# Mutating a minibinder against a halobacterial output domain

The binder covers a patch of the Halobacterial output domain-containing protein made of an exposed β-strand, the loop leading into it and a neighbouring helical stretch. All structures and outcomes here are computed predictions, and experiments might show something different.

Target sequence: MLLSVDRSEATDSQSPSFEVIAAVAEREGVDPTDIEPPEYEALYDVVNPEALDSLFAPRQDGSDRLPGRVEFMFNDYHIIVEGEGDVSVQDASV

Starting binder, 66 residues: GPPIYEAVLRERRLKDGSWRLVGTLWVNGVPVIRAEQIVPKSRAKLVRRTRQWMKDLFAARGVEVN

A model of the two together, with the target as the first chain:
């Protein structure tokens, strides 16, 4: 049976995808759950959040993460995710 | 008209034998997502997995990566 677990959170609170949403929400002065259409882009319309999280997740075989970097635009911010899933946010118009 | 999406994944072997994978999604000629990962030579079997992660990253835009 398909049952929804519809806690309207965008992702896990410790994942890179959530950290992106949280960082934008902090810059905007709103709650992370407010980062949704129509006022804001939803993250899943910009990048696949499961893929983003998987790129930076601990490996199933216990090996270290591979070095990686993802950059994208989200809600007019320049987002950089790198290292161990560390999120940097910059105003695109600065 | 509708946006023009282009998704490109490139793989390059570096001098030390590692692989650099770069995926870029372009919208109307502007790069909007860029992902990069270095796969060390000792873990070369992860290149296929990395390629798949990058393709999945772009799937939110409904774009198939060739």
């Amino acid at each position: 049976m398909l049952l929804s677990v519809d806690r309207s959170e965008a992702t896990d609170s410790q994942s890179p995808s959530f950290e992106v949403i949280a960082a934008v929400a902090e810059r905007e002065g709103v709650d992370p759950t407010d980062i949704e259409p129509p006022e804001y882009e939803a993250l899943y319309d910009v990048v696949n959040p499961e893929a983003l999280d998987s790129l930076f997740a601990p490996r199933q075989d216990g090996s270290d993460r591979l070095p990686g970097r993802v950059e994208f635009m989200f809600n007019d911010y320049h987002i950089i995710v790198e290292g161990e899933g560390d999120v940097s946010v910059q105003d695109a118009s600065v | 008209g509708p946006p023009i999406y282009e998704a490109v994944l490139r793989e390059r072997r570096l001098k030390d034998g590692s692989w650099r994978l770069v995926g870029t999604l372009w919208v109307n000629g502007v790069p909007v997502i860029r992902a990069e990962q270095i796969v060390p030579k000792s873990r070369a079997k992860l290149v296929r997995r990395t390629r798949q992660w990058m393709k999945d990253l772009f799937a939110a835009r409904g774009v198939e990566v060739n």

The binder's third strand pairs with the target's backbone from P67 to M73, while its helix lies against target residues from D45 to L55. Each round mutates the current lead, the best binder so far, beginning with the starting design.

## Round 1: E36A/V39A

Q: On the binder's strand, E36 shares a backbone hydrogen bond with target R69, and V39 rests against target L66. Is predicted binding better after E36A/V39A, or not?

A: It is far worse, and no reliable bound arrangement emerges. Alanine can still make backbone bonds, so the cause may be lost packing or its weaker preference for strands.

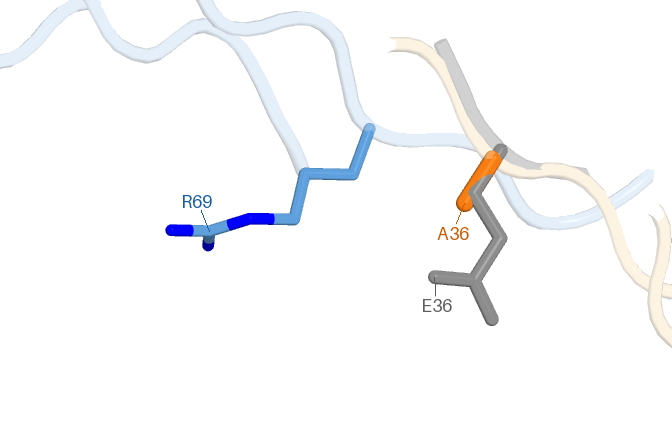
E36A near target R69, with the old side chain gray, the new one orange and the target's residues blue. These views use one predicted model apiece and draw its polar contacts as dashes; some don't hold up in repeat predictions, and the text doesn't count them.

## Round 2: A35E/R43Y

Q: Strand residue A35 grazes target R69 and V70. Loop residue R43 hydrogen-bonds to target S63 and the D64 backbone, and leans on L66. Is A35E/R43Y a help, a hindrance or neither?

A: A large predicted hindrance, leaving no dependable complex. Tyrosine may fail to replace arginine's bonds, and glutamate may put a charge against nonpolar target V70.

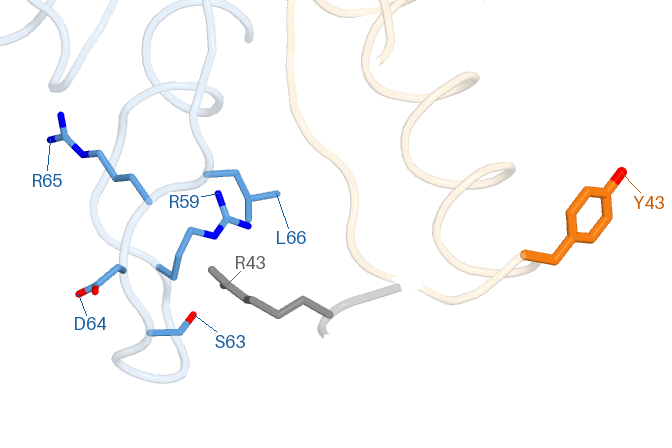
R43Y, overlaid on the earlier pose, near target R59 and S63 to L66.

## Round 3: A35W/L57N

Q: A35 has only glancing contacts, whereas helix residue L57 nestles among target A51, L52 and V70 and bonds backbone to backbone with N48. Is binding diminished in the A35W/L57N variant?

A: Yes, predicted binding falls sharply, and the binder has no clear placement. Asparagine probably suits the hydrophobic patch poorly, and tryptophan may be too bulky.

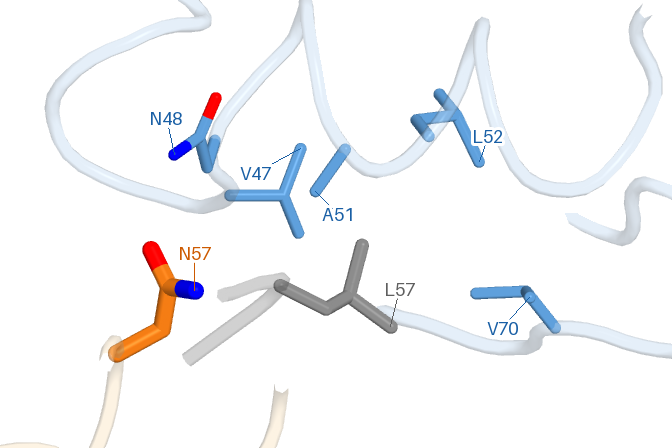
L57N, overlaid on the earlier pose, near target N48, A51, L52 and V70.

## Round 4: A35I/A60V

Q: A35 skims target R69 and V70, and A60, on the helix, touches target V47. Should A35I/A60V go forward in affinity maturation?

A: No, it is predicted to undermine binding. Both new side chains branch near the backbone and might crowd the interface, but there is no trustworthy complex to check.

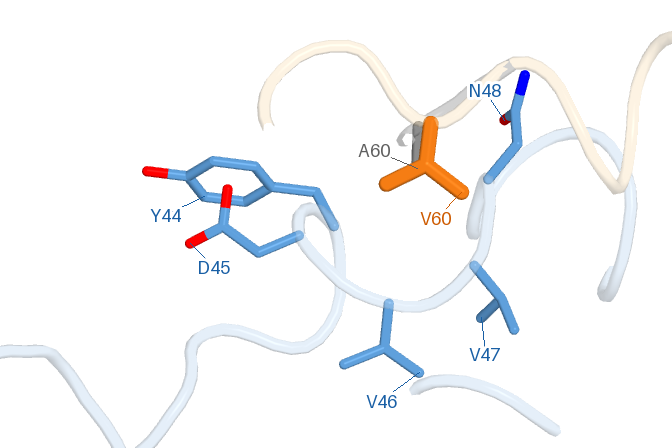
A60V beside target residues Y44 to N48.

## Round 5: A35F/L57V

Q: A35F/L57V adds a ring beside target R69 and V70 and shortens the leucine lying against target A51, L52 and V70. Which label fits: beneficial, detrimental or neutral?

A: Strongly detrimental in the prediction, with no convincing docked structure. Valine has less reach than leucine and favors helices less, while phenylalanine may not fit.

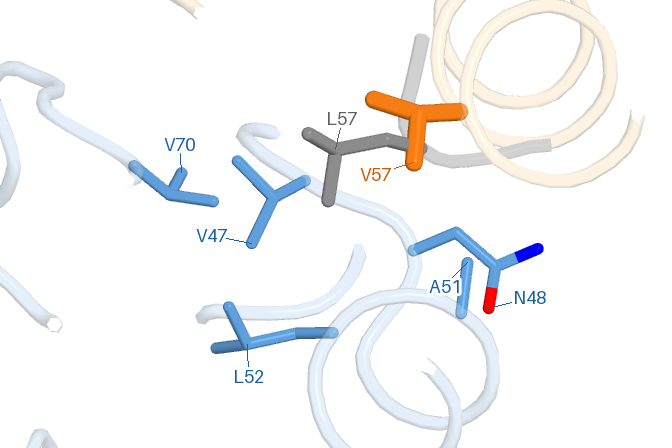
L57V, overlaid on the earlier pose, near target A51, L52 and V70.

## Round 6: A60I/R61H

Q: On the helix, A60 meets target V47, while R61 rests on target V46 and hydrogen-bonds to the D45 and V46 backbones. Is binding better after A60I/R61H?

A: Not better; it is predicted to be about the same, so the starting design stays. I60 spreads over target Y44 to N48, while H61 keeps the V46 contacts but loses the D45 bond. Gain and loss may cancel.

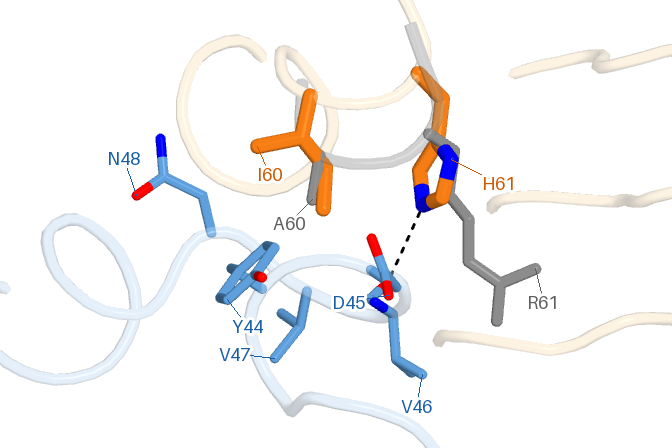
A60I/R61H beside target residues Y44 to N48.

## Round 7: A35T/Q37T

Q: Along the strand, A35 brushes target R69 and V70, and Q37 lies against target L66 and G68. What is the verdict on A35T/Q37T: help, hindrance or neither?

A: A predicted hindrance. T35 bonds to the target's R69 backbone and presses on V70, but T37 keeps only L66. Binder P40 also loses target L66, and binder W53 loses target S54. These losses may outweigh the new bond.

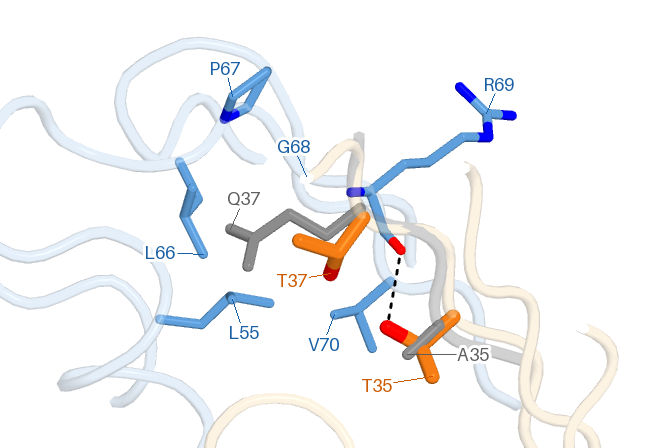
A35T/Q37T near target L55 and L66 to V70.

## Round 8: L46F/A60L

Q: Helix residues L46 and A60 contact target L66 and V47, respectively. Is binding diminished with L46F/A60L?

A: Yes, computed binding is diminished. Both new residues make only faint contact, and binder Q37, W53 and R61 each lose an interaction. The added bulk may nudge the helix out of place.

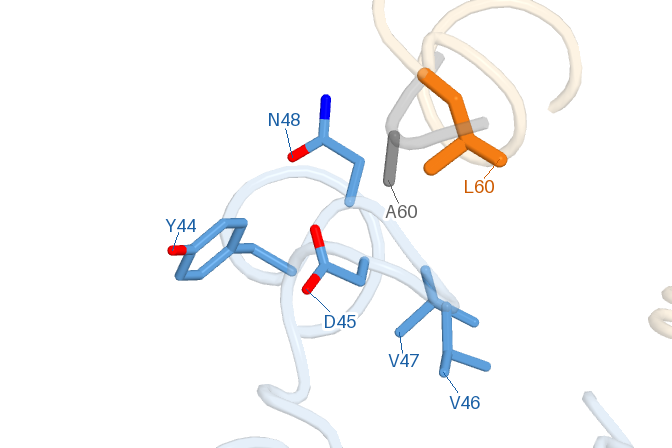
A60L beside target residues Y44 to N48.

## Round 9: I38F/W53L

Q: Strand residue I38 pairs through its backbone with target P67, and helix residue W53 covers target S54 and L55. Should I38F/W53L go forward?

A: Yes, it is predicted to boost binding and becomes the current lead. F38 keeps the backbone bond and adds packing against P67, while L53 still covers S54 and L55. Binder Q37 shifts from target L66 and G68 to L55, and binder P40 eases off L66. Aromatic rings often sit well on proline, and leucine may fit more easily than tryptophan, but neither mutation is tested alone.

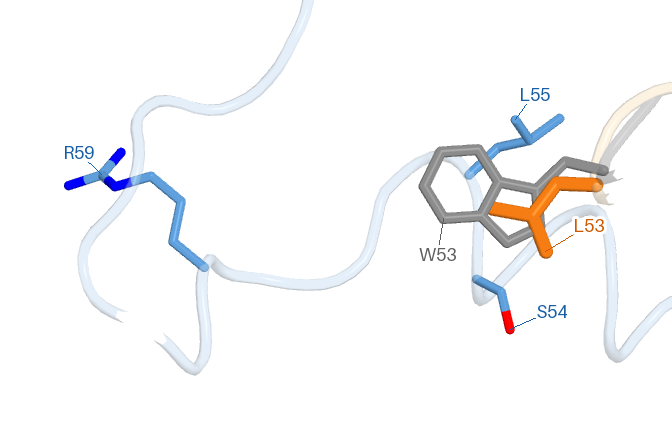
W53L near target S54, L55 and R59.

## Round 10: R34E/L57V

Q: Strand residue R34 pairs with the backbone of target E71, and L57 now contacts target N48, A51, L52, L55 and V70. Is R34E/L57V beneficial, detrimental or neutral?

A: Highly detrimental to predicted binding. The binder shifts, E34 holds no stable contact, and V57 merely grazes target L55. Binder F38 loses its packing on P67, and binder D56 its bond to N48. Repulsion from target E71 and an underfilled hydrophobic patch are both plausible causes.

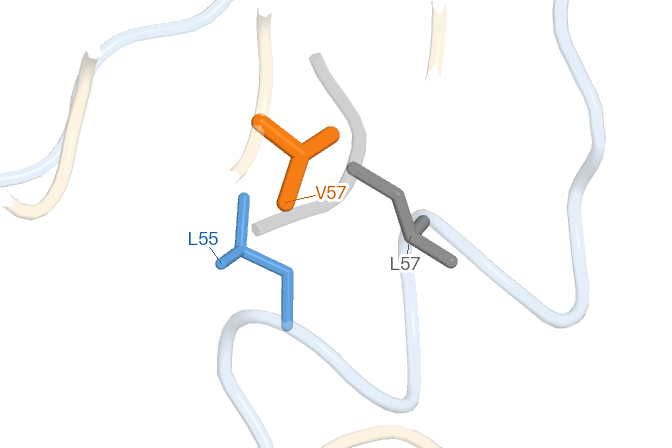
L57V near target L55, with the old binder overlaid on the new pose.

## Round 11: I33H/L57V

Q: Strand residue I33 sits against target V47 and F72, and L57 occupies the patch around target L52 and V70. Does I33H/L57V make binding better, or not?

A: It is predicted to be far worse, with no credible complex. Polar histidine and shorter valine may both weaken hydrophobic packing.

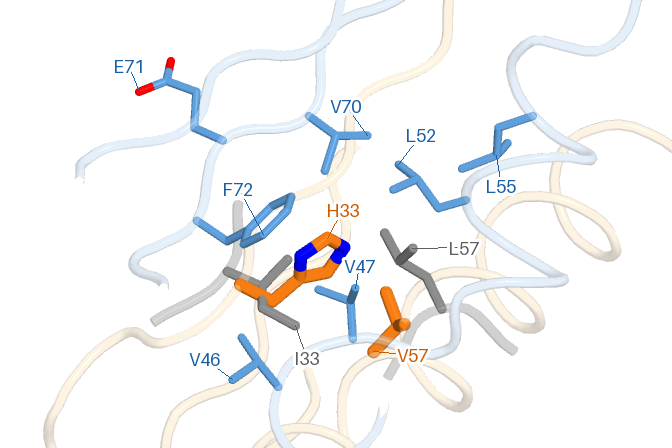
I33H/L57V, overlaid on the earlier pose, near target V47, L52, L55, V70 and F72.

## Round 12: A35E/Q37S

Q: A35 lightly touches target R69 and V70, and Q37 leans on target L55. Does A35E/Q37S help, hinder or do neither?

A: It greatly hinders modelled binding, and the binder's placement is uncertain. Glutamate might seem a partner for R69, but neighbouring strand side chains point opposite ways, so it may face V70 instead. Serine may also fall short of L55.

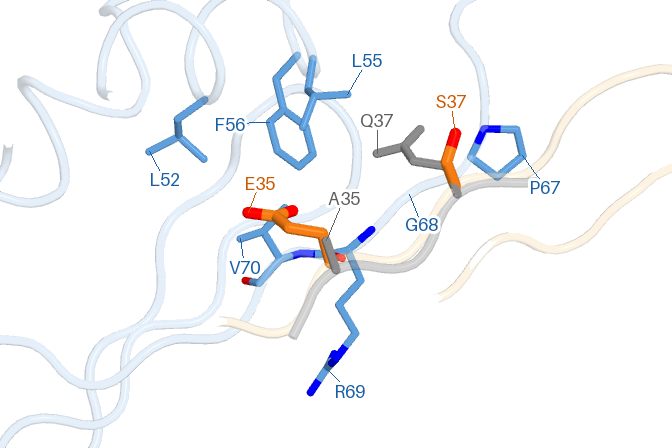
A35E/Q37S, overlaid on the earlier pose, near target L55, R69 and V70.

## Round 13: V32L/D56E

Q: Strand residue V32 and helix residue D56 hydrogen-bond through their backbones to target M73 and N48, respectively. Is binding diminished in V32L/D56E?

A: No, predicted binding is about the same, and the current lead stays. Both bonds persist, probably because they need no particular side chain. Binder R61 gains a bond to the target's D45 backbone, while binder R49 nears the like-charged target R59.

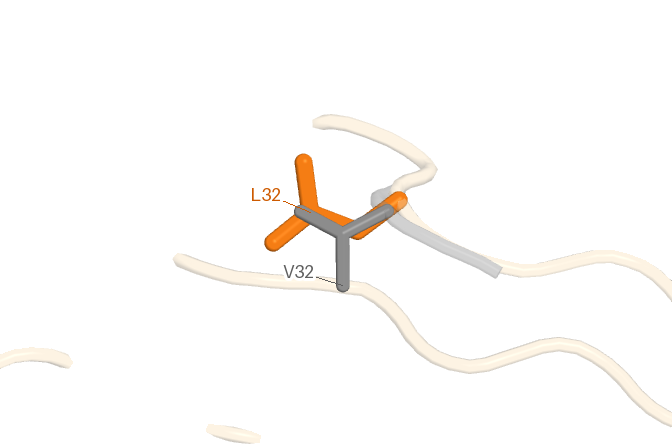
V32L, with no target residue close enough to draw.

## Round 14: R34W/A35Q

Q: R34 pairs with the backbone of target E71, and A35 skims target R69 and V70. Should R34W/A35Q be carried forward?

A: No, it is expected to undermine binding severely. No reliable complex shows why, though larger side chains may disturb the strand pairing.

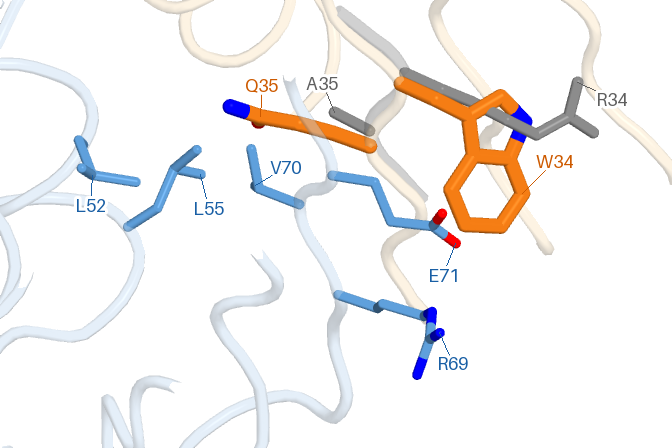
R34W/A35Q, overlaid on the earlier pose, near target L52, L55 and R69 to E71.

## Round 15: I33L/Q37T

Q: On the strand, I33 contacts target V47 and F72, and Q37 contacts target L55. Which describes I33L/Q37T: beneficial, detrimental or neutral?

A: Detrimental, by prediction. L33 keeps both partners, and binder T37 and R61 gain bonds to the target backbone at P67 and D45, respectively. However, binder L57 loses target V70, suggesting that extra hydrogen bonds do not make up for looser packing.

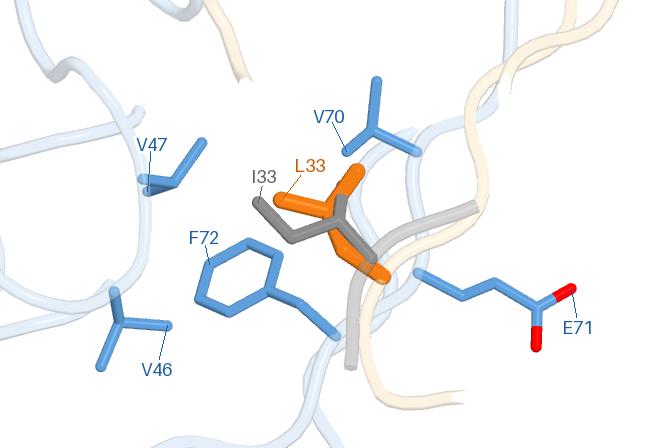
I33L near target V47, V70 and F72.

## Round 16: A35L/P40V

Q: A35 hardly reaches target R69 and V70, and loop residue P40 only brushes target L66. Is binding better after A35L/P40V?

A: No, computed binding is far worse, with no well-defined complex. Leucine may crowd the paired strands, and losing proline may loosen the loop.

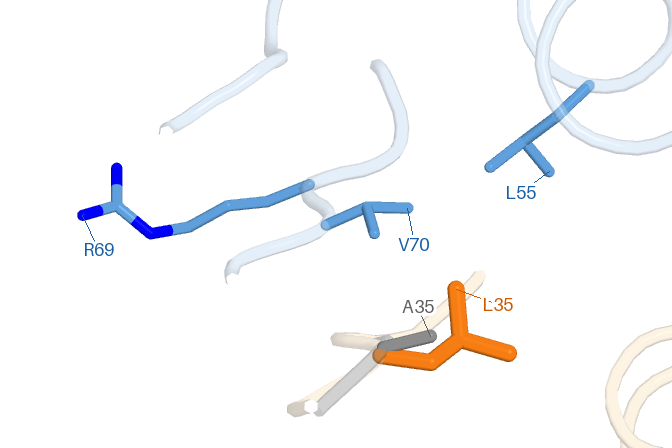
A35L near target L55, R69 and V70.

## Round 17: F38I/L53N

Q: F38 lies against target P67 and bonds to its backbone, while L53 covers target S54 and L55. Is F38I/L53N a help, a hindrance or neither?

A: A hindrance in the prediction. Both positions keep their partners, and binder Q37 gains a bond to the target's L55 backbone and contact with L66, but binder R43 loses its bond to target S63. The contacts leave the cause unclear; asparagine may be too polar beside L55.

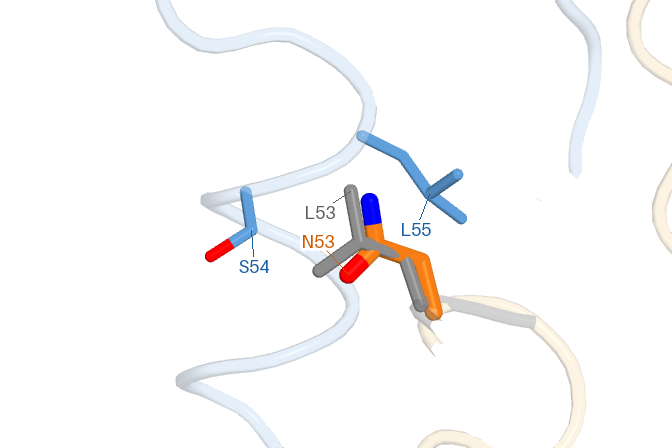
L53N beside target S54 and L55.

## Round 18: V32D/A60N

Q: V32 pairs with the backbone of target M73, and A60 has no lasting target contact in the current lead. Is binding diminished in V32D/A60N?

A: No, predicted binding is enhanced, and this becomes the current lead. D32 keeps the backbone bond. N60 hydrogen-bonds to the target's Y44 backbone and rests against Y44 and N48, while binder R61 regains its bond to the D45 backbone. Asparagine's amide plausibly suits this exposed backbone, though D32 may also contribute.

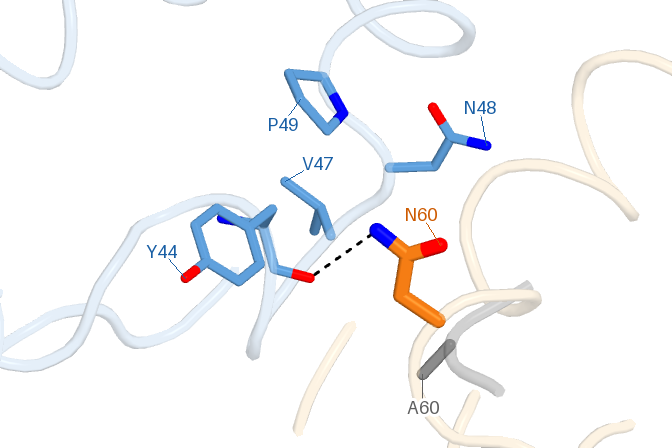
A60N near target Y44, V47, N48 and P49.

## I38F/W53L/V32D/A60N together

The best design carries the mutations of rounds 9 and 18 and is predicted to bind far better than the start, with a confidently modelled interface.

Final sequence: GPPIYEAVLRERRLKDGSWRLVGTLWVNGVPDIRAEQFVPKSRAKLVRRTRQLMKDLFANRGVEVN

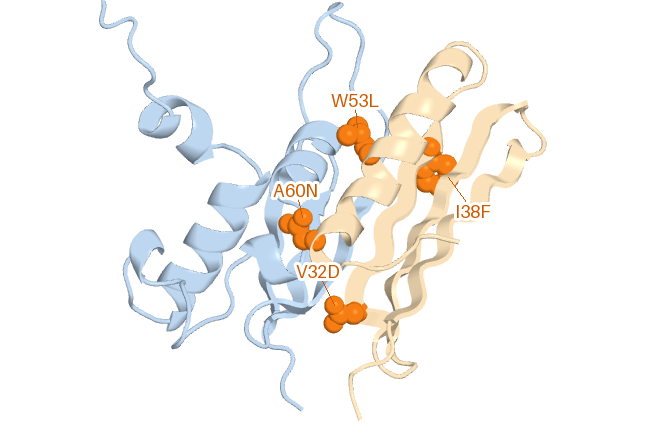
The final complex, with the target pale blue, the binder pale orange and side chains that differ from the start as orange spheres.

## What this target wants

The predictions favor a binder strand whose positions 32, 34, 36 and 38 pair with the backbones of target M73, E71, R69 and P67. Beside it, they favor hydrophobic side chains: binder I33 on target V47 and F72, F38 on P67, L46 on L66, L53 on L55, and L57 among A51, L52, L55 and V70. At the edges they favor hydrogen-bond donors, with binder R43 reaching target S63 and D64, and binder N60 and R61 reaching the target backbone from Y44 to V46.

Mutations come in pairs throughout, so lessons about single positions are inferences. Still, the predictions favor keeping binder position 35 small, since every variant that enlarges it fares worse. They also argue against replacing binder L57 with valine or asparagine, shortening Q37 or altering I33, and they show no gain from extra hydrophobic bulk at position 60.